# Reading a nanobody interface with 7,8-dihydroneopterin aldolase

The starting design is a 120-residue nanobody set against a helical face and adjoining loop of 7,8-dihydroneopterin aldolase from the Bacteroidota/Chlorobiota group. Every structure here, and every gain, loss or tie, is computed rather than measured.

Target sequence: MSLGTVRLINAVFYAHHGVMQEEHRIGGRYEVDVSVDLDFKAAAESDDLSRTVDYERIYRLVQELVTRNRFYLIEKLAYLIAQRVLDAYACVQGIEVTVRKPNPPVGGPCDRAEAVYRYRRVGEPA

Starting design: EVQLVESGGGVVQPGGSLRLSCAASGFKFSYYNMSWVRQAPGKGPEWVSSINLFGDFTWYADSVKGRFTISRDNSKNTLYLQMNSLRPEDTALYYCAREVIEDDVDFGKSSQGTLVTVSS

Modelled complex:
Amino acid sequence: MSLGTVRLINAVFYAHHGVMQEEHRIGGRYEVDVSVDLDFKAAAESDDLSRTVDYERIYRLVQELVTRNRFYLIEKLAYLIAQRVLDAYACVQGIEVTVRKPNPPVGGPCDRAEAVYRYRRVGEPA
Amino acid sequence: EVQLVESGGGVVQPGGSLRLSCAASGFKFSYYNMSWVRQAPGKGPEWVSSINLFGDFTWYADSVKGRFTISRDNSKNTLYLQMNSLRPEDTALYYCAREVIEDDVDFGKSSQGTLVTVSS
């Protein structure tokens, strides 16, 4: 069995996450990558969207989670995105979600902070 | 396994009020947007209202705006619909649903809905 990968790379949103009061008032830029592993051979052979993940739907899921909620930790956001995608697509065998916060409030120069959540289904047949 | 149990329906006169409840189990309730969907006799399902994870964003169908209020209590794993100024066209079987991805919802395995009848 060979797995392929479908990715959303650098989906950008403005939202009010984090612990700092200024982050909650002004908001900030958040960058999200979602990478899923699945066997999409049947979809590729038949050119059939119903046999793979729909990255437009994944984008809208991420958008709702990021922009309609306020989380203390970017780790929670990364984790929740992963859980929701896995729940929606049983065919996904592995997922990696990255949430980046550029210019994080760490008391000095820092380009970005990020959380990366990785999960692979245990006991999946080869 | 997702379980959603609706209650609080009944027979009321036009202009009356009812409060529906939905007890959720088998999943992490606070991780999902929730919705109410209704089905009138002889018609297809109709979306009524949705609520985000913390209850601070709510959405309503135009036909119910200003009359219905969706809410949730994450500590009790319960979704609510307060229905005021009820009209005969609100007569339907009401279901709660867990939002999965985009426009997909999950009604739970054993959901029977709760019947609201608005009549004189």

Numbering runs sequentially along each chain, without an antibody scheme. On the helices, binder Tyr31 lies against target Leu80, while binder Tyr32 rests on target Arg84 and hydrogen-bonds to Asp87. The binder backbone at Tyr31 and Val100 also bonds to that arginine. Binder Ile101 covers target Arg57 and Leu61, and binder Glu102 forms a salt bridge with target Arg60.

Along the loop, binder Asn52 hydrogen-bonds to target Asn69. The binder's Leu53 and Phe54 meet target Phe71, and its Trp59 leans on target Arg68.

## 1. Y31D+E102G

Per the model, binding after Y31D+E102G falls below that of the start. The variant has no reliable pose, so the explanation is an inference: the swaps remove both the ring against target Leu80 and the salt bridge to target Arg60, and either could matter. The start remains the working design.

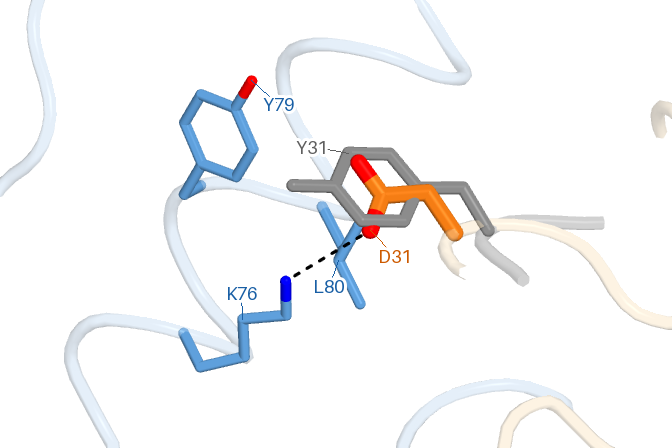
Y31D near target Lys76, Tyr79 and Leu80, with the old side chain gray, the new one orange and target residues blue. Dashes in these pictures mark polar contacts in a single prediction; some don't hold up in repeat predictions, and the text doesn't count them.

## 2. Y32F+I101L

In the Y32F+I101L variant, the predicted hold on the target is stronger. Binder Phe32 gives up the hydrogen bond to target Asp87 but lies against it and Arg84. Binder Leu101 keeps target Arg57 and Leu61 and also reaches Ala88 and Tyr89, perhaps because leucine branches farther from the backbone. Binder Asn33 gains a hydrogen bond to target Glu64. Both swaps enter the working design, their contributions unseparated.

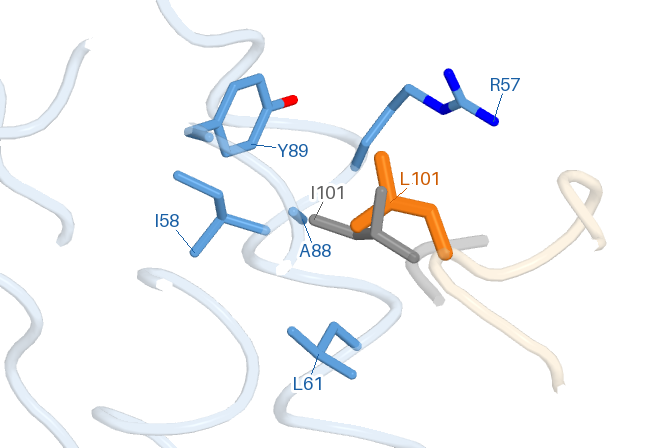
I101L among target Arg57, Leu61, Ala88 and Tyr89.

## 3. L53R+R98S

L53R+R98S is expected to make the binder far inferior to the working design. Binder Leu53 had nestled against target Leu65, Asn69 and Phe71, and binder Arg98 had paired with target Asp87. With a charge in that largely greasy spot and the salt bridge removed, no convincing pose emerges.

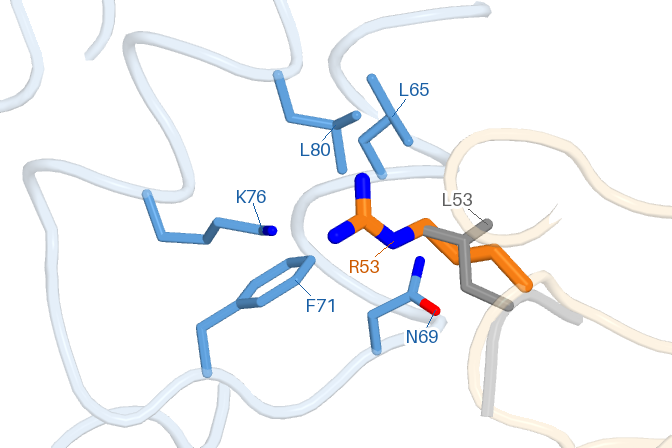
L53R laid onto the earlier pose, beside target Leu65, Asn69 and Phe71.

## 4. Y31F

Y31F yields a binder predicted to grip about as firmly as the working design. Either ring touches target Tyr79, Leu80 and Gln83, and the backbone bond to Arg84 persists, so the hydroxyl seems dispensable here. Binder Lys28 picks up a hydrogen bond to target Tyr79, but the swap is not kept.

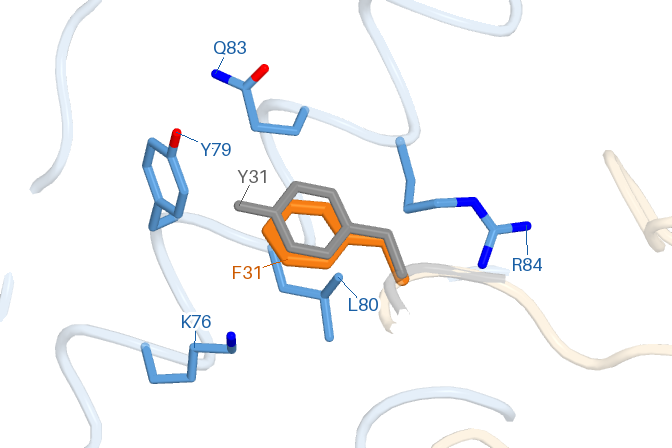
Y31F against target Tyr79, Leu80, Gln83 and Arg84.

## 5. F54S+W59Y

Modelled binding after F54S+W59Y moves neither up nor down appreciably. Binder Ser54 lets go of target Phe71, as does binder Leu53, and the hydrogen bonds to target Asn69 disappear. Binder Tyr59 still rests on target Arg68 and adds a hydrogen bond to it, which may compensate. The working design stands.

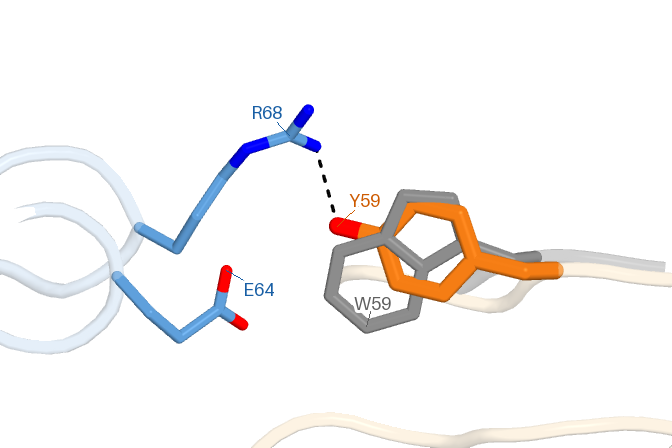
W59Y beside target Glu64 and Arg68.

## 6. V100L

With V100L, the computed hold is weaker than the working design's. The backbone bond to target Arg84 survives, but the contact with target Ala88 is lost. Compact, beta-branched valine apparently fits this spot better than the longer leucine, and it stays.

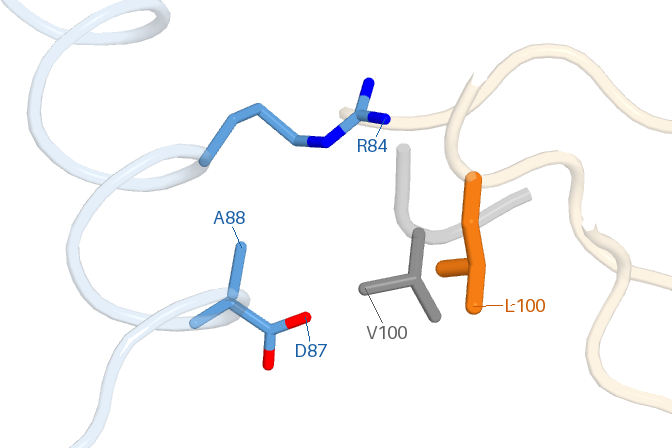
V100L near target Arg84, Asp87 and Ala88.

## 7. N52R+R98S

In predicted binding, N52R+R98S leaves the binder far behind the working design. Binder Asn52 had hydrogen-bonded to target Asn69 and the backbone of Arg68; the variant cannot be placed with confidence. A long cation may suit that arginine-bearing loop poorly, though losing binder Arg98's bridge to target Asp87 could also contribute.

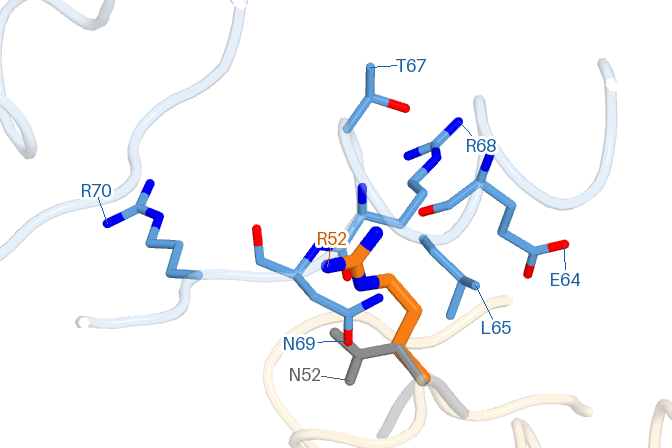
N52R laid onto the earlier pose, by target Arg68, Asn69 and Arg70.

## 8. Y31D+E102D

Y31D+E102D gives a binder expected to grip far less firmly than the working design. Binder Tyr31 had covered target Tyr79, Leu80 and Gln83, and binder Glu102 had lain along target Arg60. No dependable pose remains. Keeping an acid at binder position 102 does not rescue Y31D, which casts suspicion on the lost ring without isolating it.

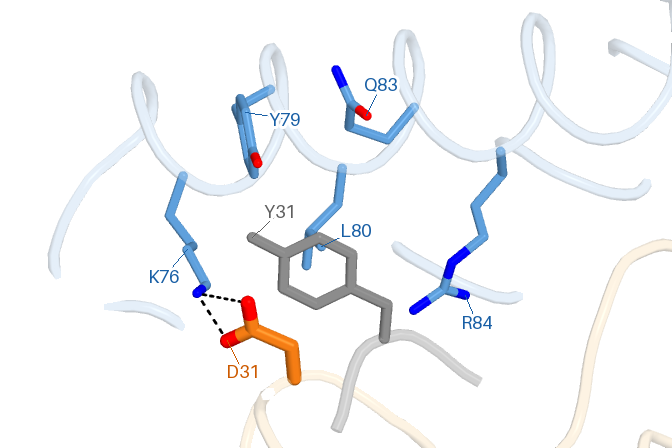
Y31D facing target Tyr79, Leu80, Gln83 and Arg84.

## 9. F32W+N52Y

After F32W+N52Y, computed binding drops far below the working design's. Binder Phe32 had fitted against target Arg84 and Asp87, and binder Asn52 had bonded to the target loop. Both replacements are bulkier, so crowding is plausible, but there is no trustworthy pose in which to check.

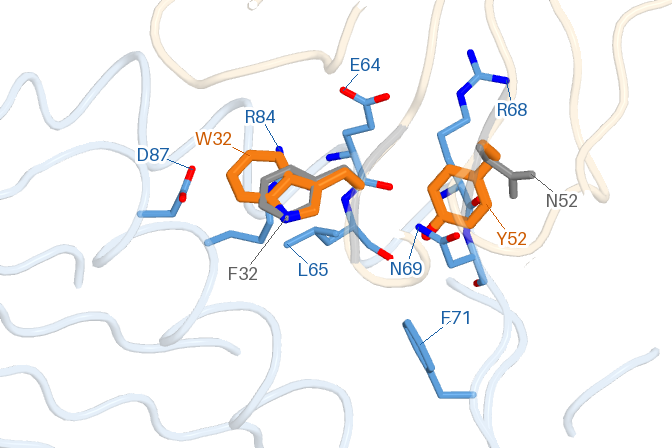
N52Y and F32W laid onto the earlier pose, with target Arg68, Asn69, Arg84 and Asp87.

## 10. F54M+E102W

The F54M+E102W variant has a weaker predicted hold than the working design. Binder Met54 fails to keep the ring's contact with target Phe71, while binder Trp102 stays on target Arg60. The binder's Leu53 and Leu101 also slip off target Phe71 and Tyr89, respectively. A new salt bridge from binder Asp104 to target Arg57 apparently cannot repay the lost packing.

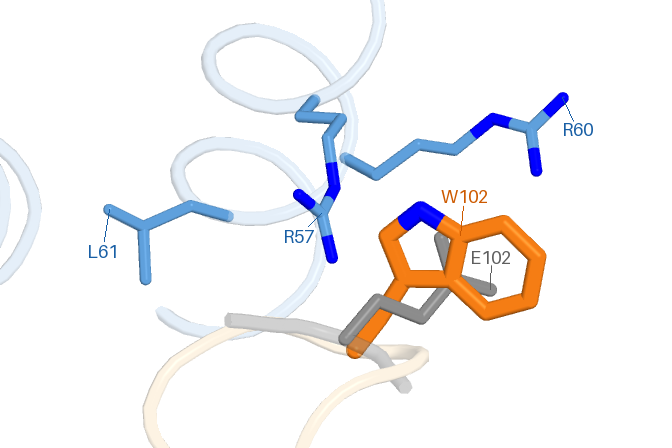
E102W alongside target Arg57, Arg60 and Leu61.

## 11. F32M+L53I

F32M+L53I makes the binder, as modelled, far inferior to the working design, with no settled pose. Methionine removes the flat ring against target Arg84, and isoleucine changes the shape presented to target Leu65 and Phe71. Both are hydrophobic, so greasiness alone seems insufficient at one or both sites.

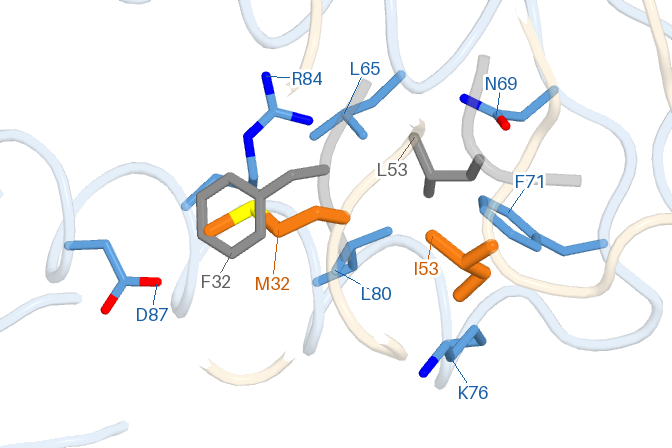
L53I and F32M with target Leu65, Phe71, Arg84 and Asp87.

## 12. Y31F+D104I

Y31F+D104I produces a predicted grip about as firm as the working design's. Binder Phe31 again preserves the tyrosine's contacts. Binder Ile104 settles against target Arg57, which the aspartate only grazed, while binder Leu53 loses target Phe71. These changes may cancel, and neither swap is carried forward.

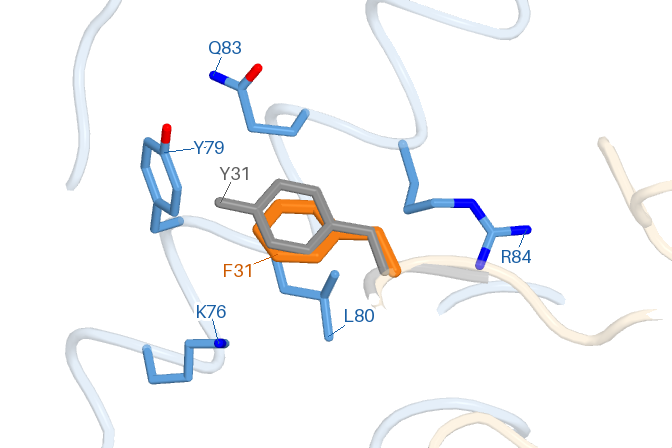
Y31F beside target Tyr79, Leu80 and Gln83.

## 13. N52D

By the model's estimate, N52D sends binding far below the working design's. The asparagine's bonds to target Asn69 and the Arg68 backbone give way to no clear pose at all. Aspartate is nearly the same size but is charged and lacks the amide's donor group, so hydrogen-bond donation or neutrality probably matters here.

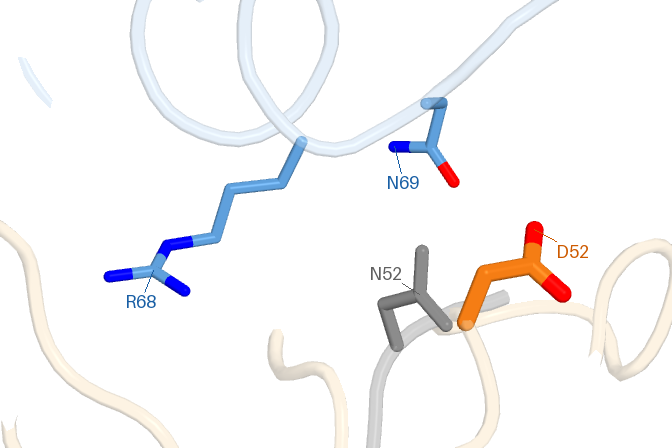
N52D next to target Arg68 and Asn69.

## 14. L53R

With L53R alone, the predicted hold is far weaker than the working design's. The leucine's seat against target Leu65, Asn69 and Phe71 presumably cannot take a long, charged side chain, and no reliable pose is found. This swap suffices for a loss like that in round 3, leaving the cost of R98S unknown.

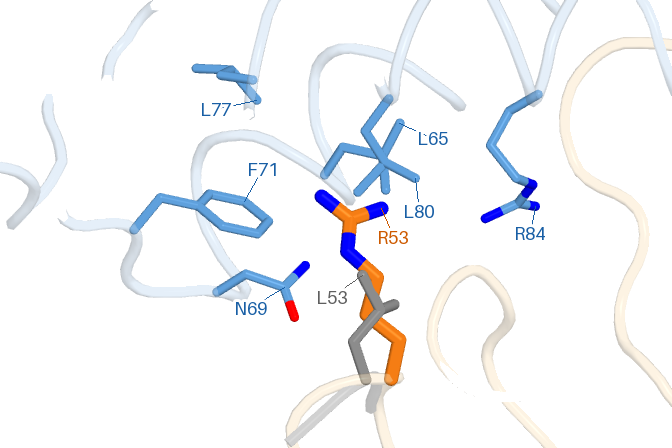
L53R laid onto the earlier pose, among target Leu65, Asn69, Phe71 and Leu80.

## 15. N33L+F57I

N33L+F57I is expected to make the binder superior to the working design. Binder position 33 trades a hydrogen bond to target Glu64 for packing against Arg68, while binder position 57 shifts from target Arg68 to Arg70. Aliphatic side chains can lie well along an arginine's hydrocarbon stem.

Binder Glu99 gains a salt bridge to target Arg68, and binder Leu101 now meets target Arg60 and Glu64. Together these seem to outweigh the contacts lost between binder Phe32, Asn52 and Val100 and target Asp87, Asn69 and Ala88, respectively. Both swaps join the working design.

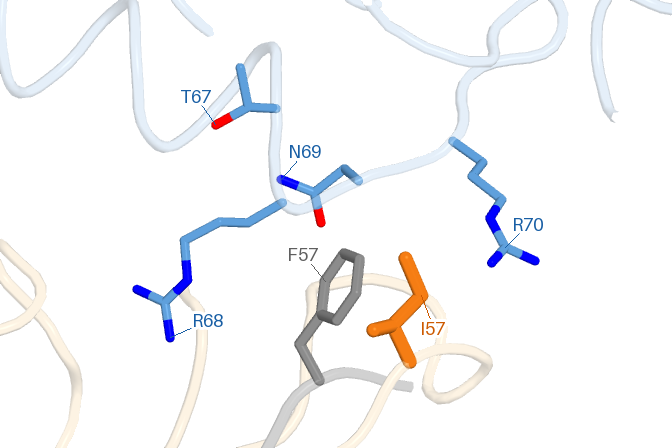
F57I by target Arg68, Asn69 and Arg70.

## 16. L53K+E99K

L53K+E99K yields a binder computed to grip far less firmly than the new working design, and its placement is uncertain. Binder Lys53 brings charge to where leucine met target Phe71. Binder Lys99 might relieve the glutamate's repulsion from target Glu64, but it replaces the salt bridge to target Arg68 with a like charge. Either swap could be responsible.

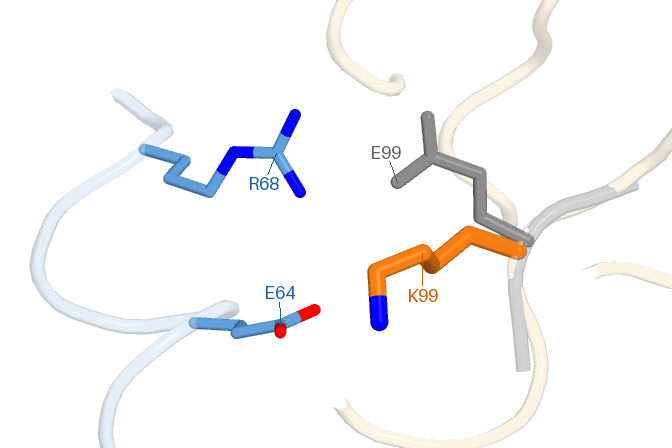
E99K laid onto the earlier pose, near target Glu64 and Arg68.

## 17. F32Y

Modelled binding after F32Y rises above the working design's. The ring stays on target Arg84, and the restored hydroxyl hydrogen-bonds to target Asp87, which probably explains the gain. This hints that I101L drove the improvement in round 2, although the surrounding interface has since changed. The swap is kept.

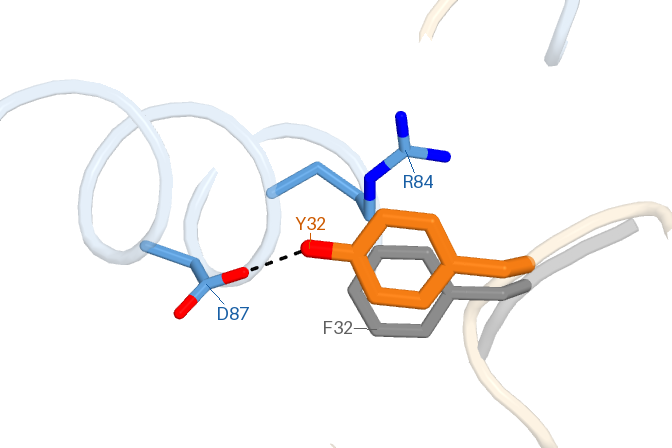
F32Y with target Arg84 and Asp87.

## 18. Y31D+E99Y

In the Y31D+E99Y variant, the predicted hold is far weaker than the working design's. Binder Tyr31 had bonded to target Tyr79 and covered Leu80 and Gln83, while binder Glu99 had paired with target Arg68. Losing either might explain why no credible pose remains, and neither swap is kept.

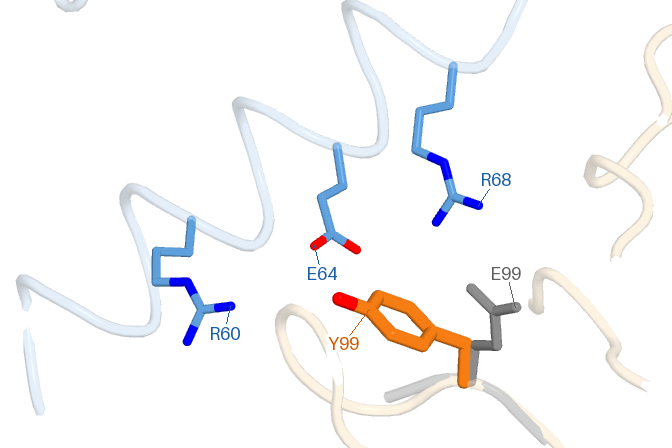
E99Y laid onto the earlier pose, near target Arg60, Glu64 and Arg68.

## What this target wants

The best design comes from round 17 and differs from the start by N33L+F57I+I101L. It is predicted to bind far better than the start, with moderate confidence in the modelled interface.

Final design: EVQLVESGGGVVQPGGSLRLSCAASGFKFSYYLMSWVRQAPGKGPEWVSSINLFGDITWYADSVKGRFTISRDNSKNTLYLQMNSLRPEDTALYYCAREVLEDDVDFGKSSQGTLVTVSS

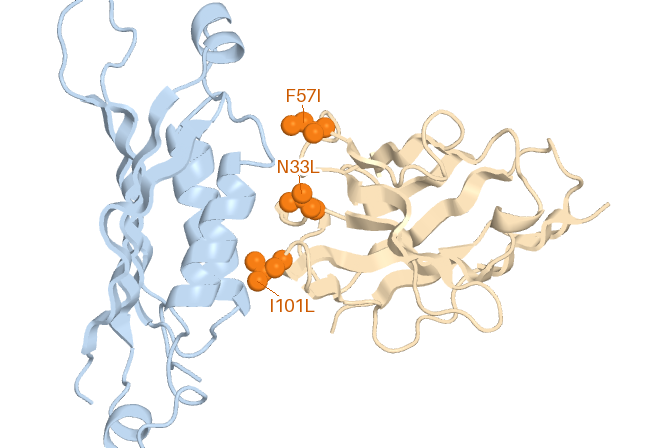
The final complex, with the target pale blue, the binder pale orange and side chains that differ from the start as orange spheres.

On the helices, the predictions favor aromatic rings at binder positions 31 and 32. Tyrosine or phenylalanine serves at 31, over target Leu80, while tyrosine at 32 spans target Arg84 and Asp87. They prefer valine to leucine at binder position 100, and the best design puts binder Leu101 against target Leu61.

At the loop, they favor a small neutral amide at binder position 52, bonding to the target backbone, and leucine at 53 against target Phe71. Aliphatic residues at binder positions 33 and 57, tested only together, suit target Arg68 and Arg70. The binder's Glu99, Asp103 and Asp104 answer this basic surface by pairing with target Arg68, Arg60 and Arg57, respectively. Binder positions 54, 59 and 104 show some latitude in paired swaps.

The predictions most clearly disfavor charge at binder positions 52 and 53. From paired swaps alone, they also caution against aspartate at binder position 31, tryptophan or methionine at 32, and giving up the acid at 99.